# Design review of a minibinder against a bacterial DUF2200 domain-containing protein

Target, a bacterial DUF2200 domain-containing protein: MARHRIFSTAVASVYPHYVAKAERKGRSRREVDEVICWLTGYDEAGLADVIARQVDLETFFAQAPRVNPNAALITGVICGYRVEEIEDPLMQQIRWMDKLVDEVARGKKMTSILRSGTPGAPAGTSSPPPSD

Starting binder: EEYALMMEFFEQLDKVDSVEDKRRVLERYKEIAKEIFRAAPDLTDDEAEESIDEYTTEWEILFENFLKQ

Predicted complex (target, then binder):
Amino acid sequence: MARHRIFSTAVASVYPHYVAKAERKGRSRREVDEVICWLTGYDEAGLADVIARQVDLETFFAQAPRVNPNAALITGVICGYRVEEIEDPLMQQIRWMDKLVDEVARGKKMTSILRSGTPGAPAGTSSPPPSD
Amino acid sequence: EEYALMMEFFEQLDKVDSVEDKRRVLERYKEIAKEIFRAAPDLTDDEAEESIDEYTTEWEILFENFLKQ
């Protein structure tokens, strides 16, 4: 299977387009940063360093401090693919990021965009708050 | 299939020499992608238009990087 050319593209090459997309719709760069950091576990300083050092998308995700397990709850279409049906893990991670930024630009609430819950948990998963 | 149109595009870029001819190839493949997304039976009109926007932006990024090499 041929390697997709986006894998070796710098985050810095994609990021300005994300910000422009969001800002054209009245959303903010802060909200773009928030979804990227939620997905990858980078903090703002880490994301800024990735951009400044021209880190490519493959390395960005490979070195992500913690890919959010709730990313598995992301569904829908981006770039002609249903993200939940993407089999290549790196491509799926990239399209998860694209999808989240798209949702920011479409005006969805951040609480809806940043999926909550416990993905992959068996039915009846309990981490109830400890009773005191 | 997820890579097929993109791979064909870059193969065609390698077959032409001038930047002007490479731009023609890019615009041709952007139109092909638009036709595919608009005709896709499993996409709503909104999904098709957003996919076109996303995909053509990605192609511009990749094209600019290609020209720098």

All structures and binding effects described here were computed, not measured.

## Step 1: p.Glu54Phe

Binder Glu54, in helix 3, formed a salt bridge with target Lys21 and touched Ile78 and Cys79, but lay near the target's acidic Asp102. For p.Glu54Phe, predicted binding was higher, and the variant became the parent sequence.

The ring settled among target Tyr18, Lys21, Ile78, Asp98 and Asp102, while binder Asp53 took over the salt bridge. The gain probably came from covering more surface while removing a repulsive charge.

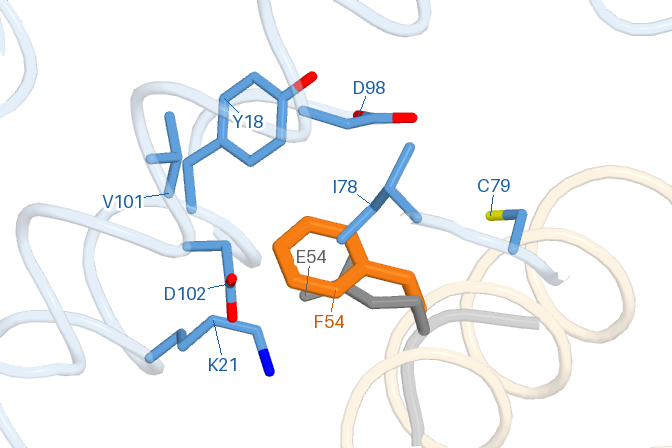
Binder p.Glu54Phe near target Tyr18, Lys21, Ile78 and Asp102, with the old side chain gray, the new one orange and target residues blue. The close-ups each come from a single predicted structure, whose polar contacts are dashed; a bond that most other predictions lack is treated as absent in the text.

## Step 2: p.Phe10Tyr

Binder Phe10, in helix 1, rested against target Arg5. The modelled interface with p.Phe10Tyr was worse than that of the parent sequence, so phenylalanine stayed.

Tyrosine still touched Arg5, and binder Glu2 gained a salt bridge with target Arg95. These contacts did not explain the loss.

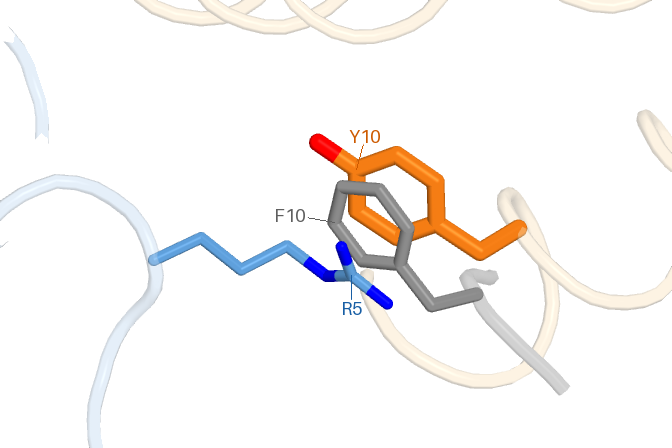
Binder p.Phe10Tyr beside target Arg5.

## Step 3: p.Asp53Tyr

Binder Asp53, in helix 3, paired with the positive charge of target Lys21. The p.Asp53Tyr replacement weakened predicted binding and was dropped.

Tyrosine lay against Lys21 without a salt bridge, and binder Glu2 lost a hydrogen bond to target Tyr81. Neutral contact seemed a poor substitute for charge pairing here.

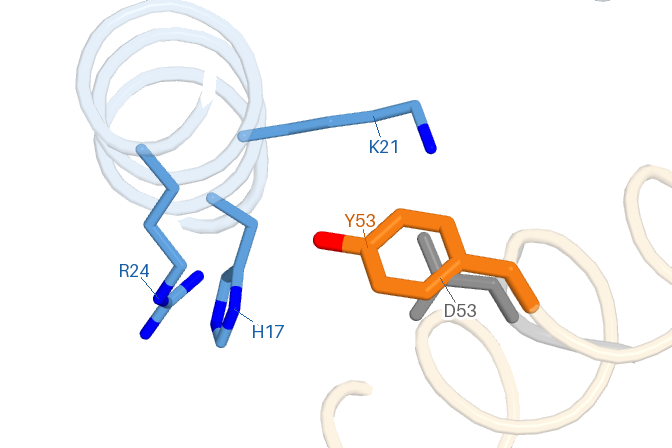
Binder p.Asp53Tyr with target His17, Lys21 and Arg24.

## Step 4: p.Ile61Thr

Binder Ile61, in helix 3, nestled against target Ser13, Val14 and His17. With p.Ile61Thr in place, the binder was predicted to fall far short of the parent sequence, which was retained.

The variant could not be placed reliably on the target. Threonine is smaller and more polar than isoleucine, and probably covered the patch around Val14 less well.

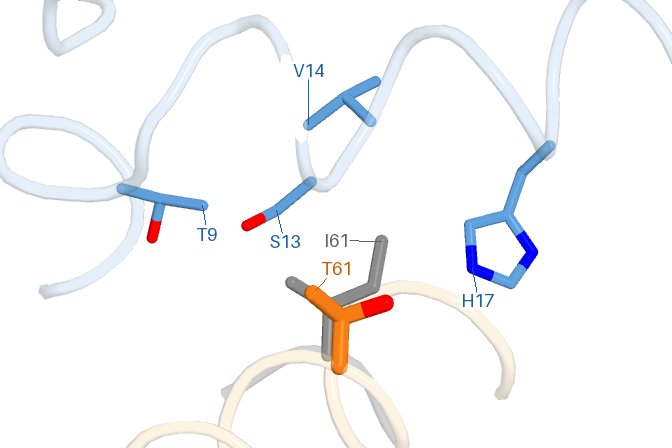
Binder p.Ile61Thr laid onto the parent sequence's pose, near target Ser13, Val14 and His17.

## Step 5: p.Leu62Trp

Binder Leu62, in helix 3, touched target Arg5 and Ile6. In the modelled complex, p.Leu62Trp was a strongly affinity-reducing change, and it was discarded.

No dependable bound arrangement emerged. The bulky indole may have been too large for a space that accommodated leucine.

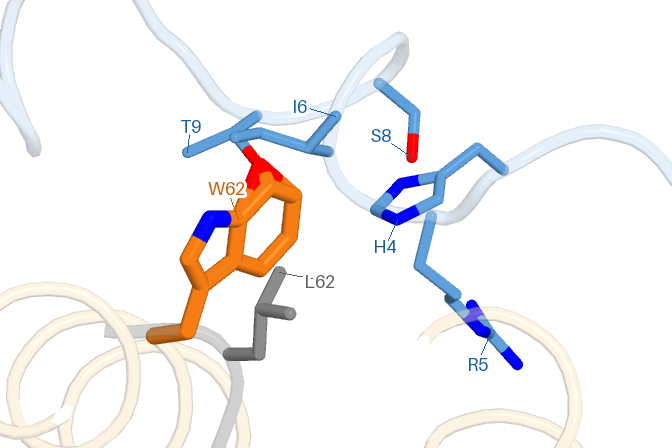
Binder p.Leu62Trp with target His4, Arg5, Ile6 and Thr9.

## Step 6: p.Asp53Lys

This replacement reversed the charge of binder Asp53, the salt-bridge partner of target Lys21. The prediction for p.Asp53Lys was highly unfavorable, and aspartate remained.

The new contacts were uncertain, but lysine would have faced the target's positive Lys21 and Arg24. Together with the milder loss for neutral tyrosine, this suggested a preference for negative charge at position 53.

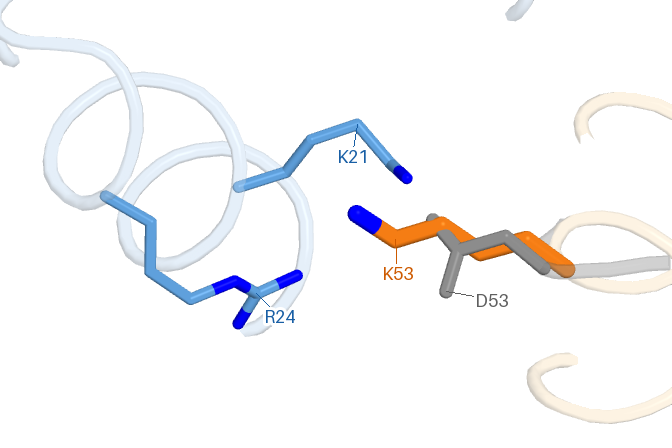
Binder p.Asp53Lys superimposed on the parent sequence's pose, beside target Lys21 and Arg24.

## Step 7: p.Ile61Asn

Asparagine replaced binder Ile61, which lay against target Ser13, Val14 and His17. For p.Ile61Asn, computed binding was far lower, so isoleucine was kept.

The variant's position on the target was unresolved. Asparagine and threonine differ in shape but are both polar, which pointed to a need for hydrophobic bulk here.

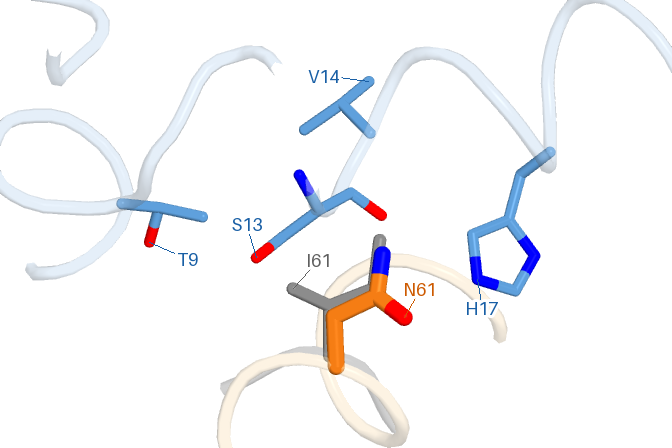
Binder p.Ile61Asn laid onto the parent sequence's pose, with target Thr9, Ser13, Val14 and His17.

## Step 8: p.Glu47Ser

Binder Glu47, early in helix 3, leaned on target Val77. The interface predicted for p.Glu47Ser was much worse than that of the parent sequence, and the replacement was set aside.

There was no trustworthy complex to inspect. Serine may have been too short to reach Val77. It also removed a charge near target Arg82, although the salt bridge seen there in the starting binder was absent from the parent sequence.

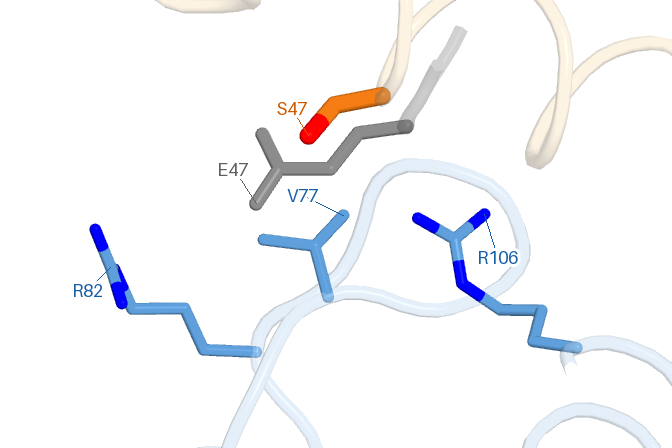
Binder p.Glu47Ser with target Val77, Arg82 and Arg106.

## Step 9: p.Glu50Ser

Binder Glu50, in helix 3, touched target Asp102 and Arg106, bringing its negative charge close to that of the aspartate. The p.Glu50Ser replacement greatly improved predicted binding and joined p.Glu54Phe in the parent sequence.

Serine hydrogen-bonded to both target residues, and binder Asp46 gained a salt bridge with Arg106. A small, neutral hydroxyl probably suited this mixed-charge site because it could engage both partners without repelling either.

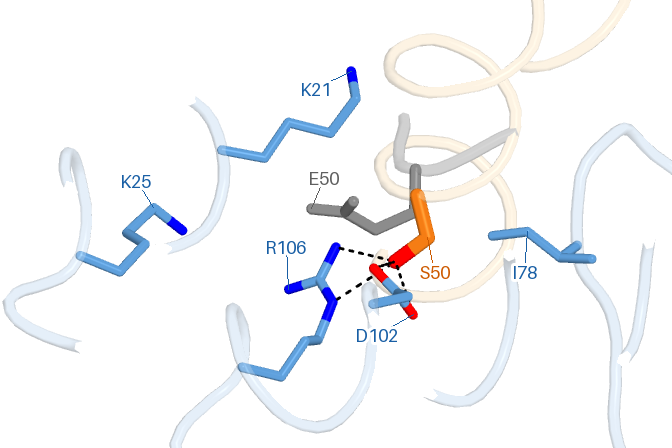
Binder p.Glu50Ser near target Ile78, Asp102 and Arg106.

## Step 10: p.Phe54Glu

Binder Phe54, now contacting target Tyr18, Lys21, Ile78, Asp98, Val101 and Asp102, was returned to glutamate. With p.Phe54Glu in place, the binder was predicted to underperform the parent sequence by a wide margin, so the ring stayed.

Glutamate regained its salt bridge with Lys21 but lost touch with Tyr18 and Val101, and again sat near Asp102. Binder Ser50 also lost its hydrogen bond to that aspartate. The salt bridge apparently could not offset the repulsion and poorer packing.

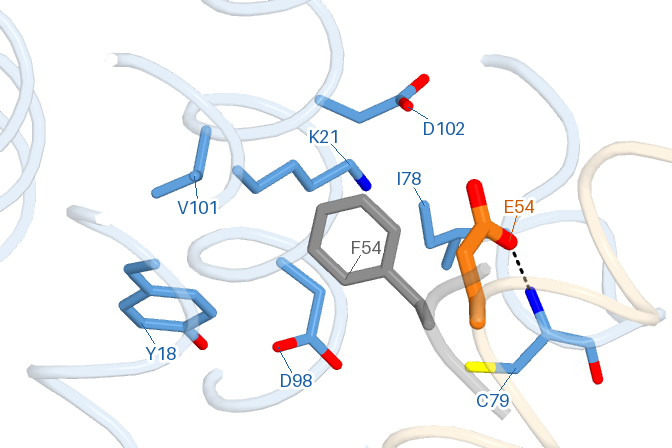
Binder p.Phe54Glu among target Tyr18, Lys21, Ile78, Val101 and Asp102.

## Step 11: p.Trp59Met

Binder Trp59, in helix 3, had no persistent contact with the target. In the computed complex, p.Trp59Met was an affinity-enhancing change, and it was carried forward with p.Glu50Ser and p.Glu54Phe.

Methionine made no lasting contact either, but binder Glu2 now touched target Gly80, and binder Tyr3 hydrogen-bonded to the backbone of target Ala2. The effect was presumably indirect, perhaps through a shift in how the binder's helices packed together.

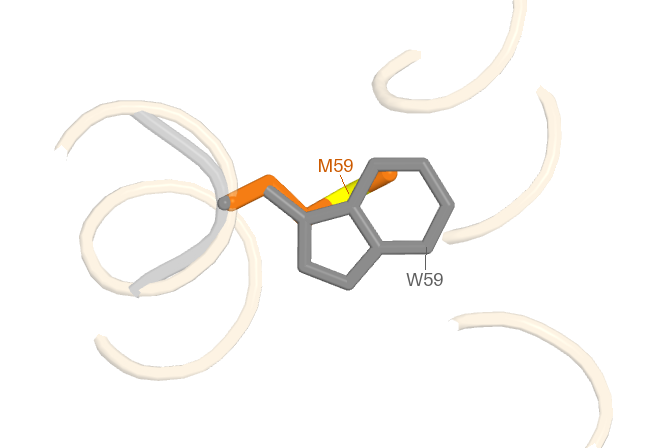
Binder p.Trp59Met, with no target residue near enough to be drawn.

## Step 12: p.Phe54Asn

Asparagine replaced binder Phe54 in the site lined by target Tyr18, Ile78 and Val101. The computed effect of p.Phe54Asn was strongly unfavorable, and the parent sequence stood.

Asparagine reached only target Ile78, Cys79 and Asp98, while binder Asp53 and Thr57 lost hydrogen bonds to target Lys21. Since a neutral residue also fared poorly, the ring likely contributed packing beyond simply removing a charge.

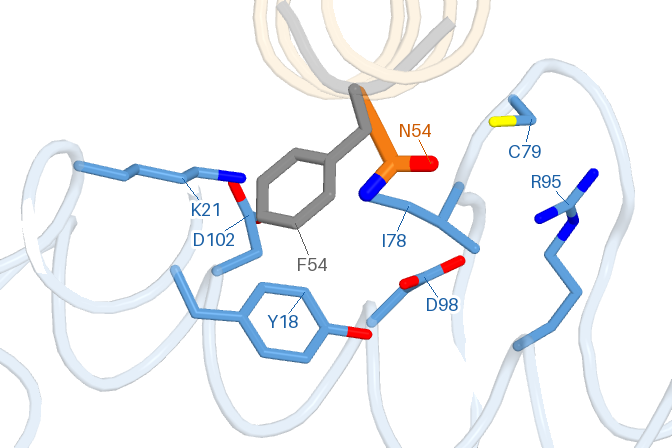
Binder p.Phe54Asn with target Tyr18, Lys21, Ile78, Cys79 and Asp98.

## Step 13: p.Tyr55Phe

Binder Tyr55, in helix 3, lay against target Cys79. For p.Tyr55Phe, predicted binding was roughly steady, and tyrosine was retained.

Phenylalanine preserved the contact, suggesting that the hydroxyl added little.

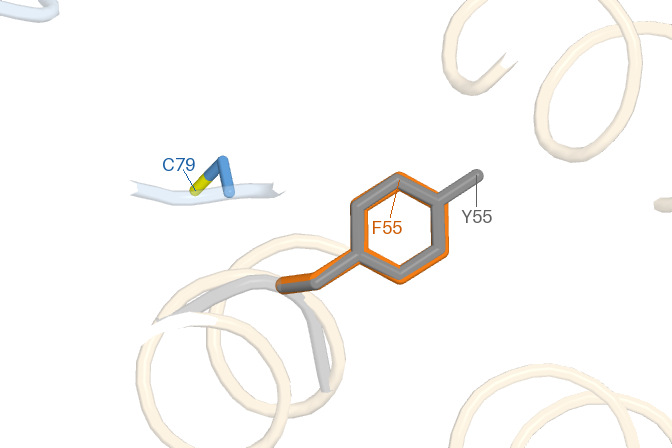
Binder p.Tyr55Phe beside target Cys79.

## Step 14: p.Phe10Ala

This replacement removed the ring that binder Phe10 presented to target Arg5. The modelled interface with p.Phe10Ala was poorer than that of the parent sequence, and it was not adopted.

Alanine still touched Arg5, but binder Asp46 lost its salt bridge with target Arg106, and binder Asp53 came near target Asp102. The ring may have helped set the binder's overall seating, with neither alanine nor tyrosine fitting as well as phenylalanine.

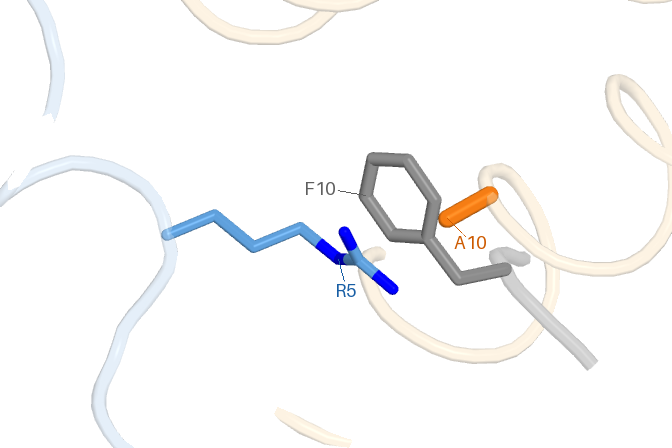
Binder p.Phe10Ala next to target Arg5.

## Step 15: p.Phe54Thr

Threonine took the place of binder Phe54, whose contacts ran from target Tyr18 and Lys21 to Val101 and Asp102. The p.Phe54Thr replacement weakened predicted binding and was not kept.

Threonine hydrogen-bonded to target Lys21 and touched Ile78, Cys79 and Asp98, but missed Tyr18 and Val101. That bond may explain why the loss was milder than with asparagine, while glutamate's own link to Lys21 came with a repulsive charge.

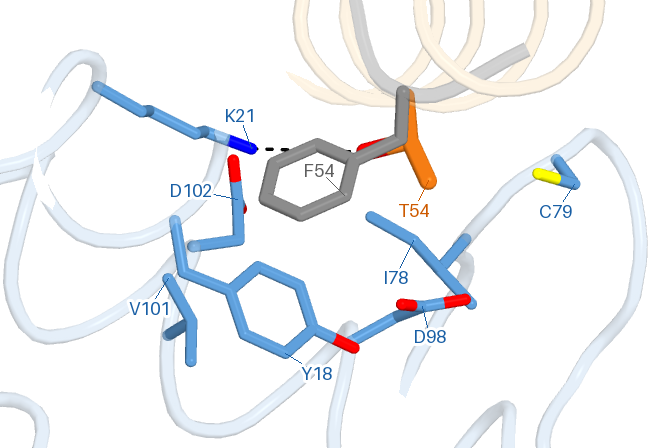
Binder p.Phe54Thr among target Tyr18, Lys21, Ile78, Cys79 and Asp98.

## Step 16: p.Tyr3Asp

Binder Tyr3, in helix 1, touched target Met1 and His4 and hydrogen-bonded to the backbone of Ala2. With p.Tyr3Asp in place, the binder was predicted to roughly match the parent sequence, which stayed unchanged.

Aspartate only grazed target His4 and Tyr81, and binder Glu2 lost contact with target Gly80. The tyrosine's contacts with the target's N-terminus therefore seemed dispensable.

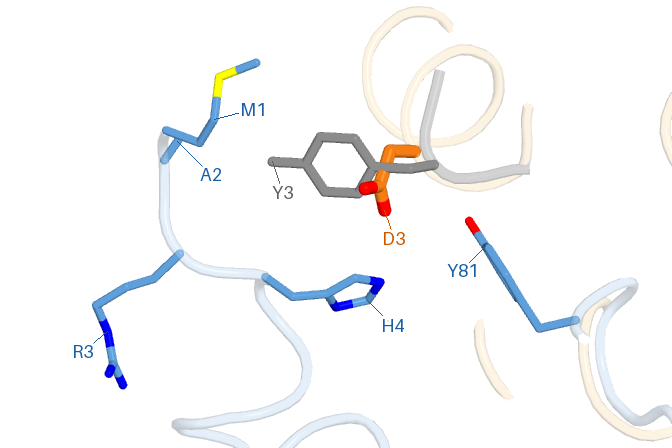
Binder p.Tyr3Asp with target Met1, Ala2, His4 and Tyr81.

## The design with p.Glu50Ser, p.Glu54Phe and p.Trp59Met

The best design of the series carried these three replacements. Its interface was modelled with confidence, and its predicted binding was far better than that of the starting binder.

Final binder: EEYALMMEFFEQLDKVDSVEDKRRVLERYKEIAKEIFRAAPDLTDDEAESSIDFYTTEMEILFENFLKQ

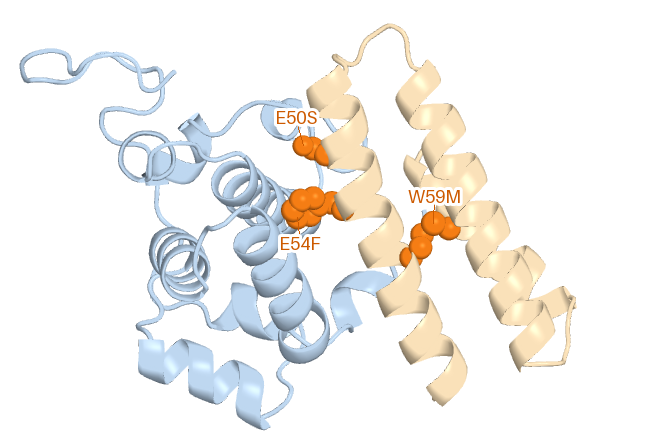
The whole final complex, with the target pale blue, the binder pale orange and side chains that differ from the start as orange spheres.

The predictions favored an interface carried by binder helix 3. They preferred phenylalanine at position 54, against target Tyr18, Ile78 and Val101, and a small hydrogen-bonding residue at 50, beside target Asp102 and Arg106. They also favored an acid at binder position 53 facing target Lys21, glutamate at 47 on target Val77, and the aliphatic binder residues Ile61 and Leu62 against target Val14 and Ile6, respectively. Elsewhere in the binder, phenylalanine was preferred at 10 and methionine over tryptophan at 59, while positions 3 and 55 tolerated the replacements tried.

The predictions argued against an acid at binder position 50 or 54, near target Asp102, and against small polar residues at 54 or 61. They likewise disfavored removing or reversing the charge at 53, shortening 47 to serine and enlarging 62 to tryptophan.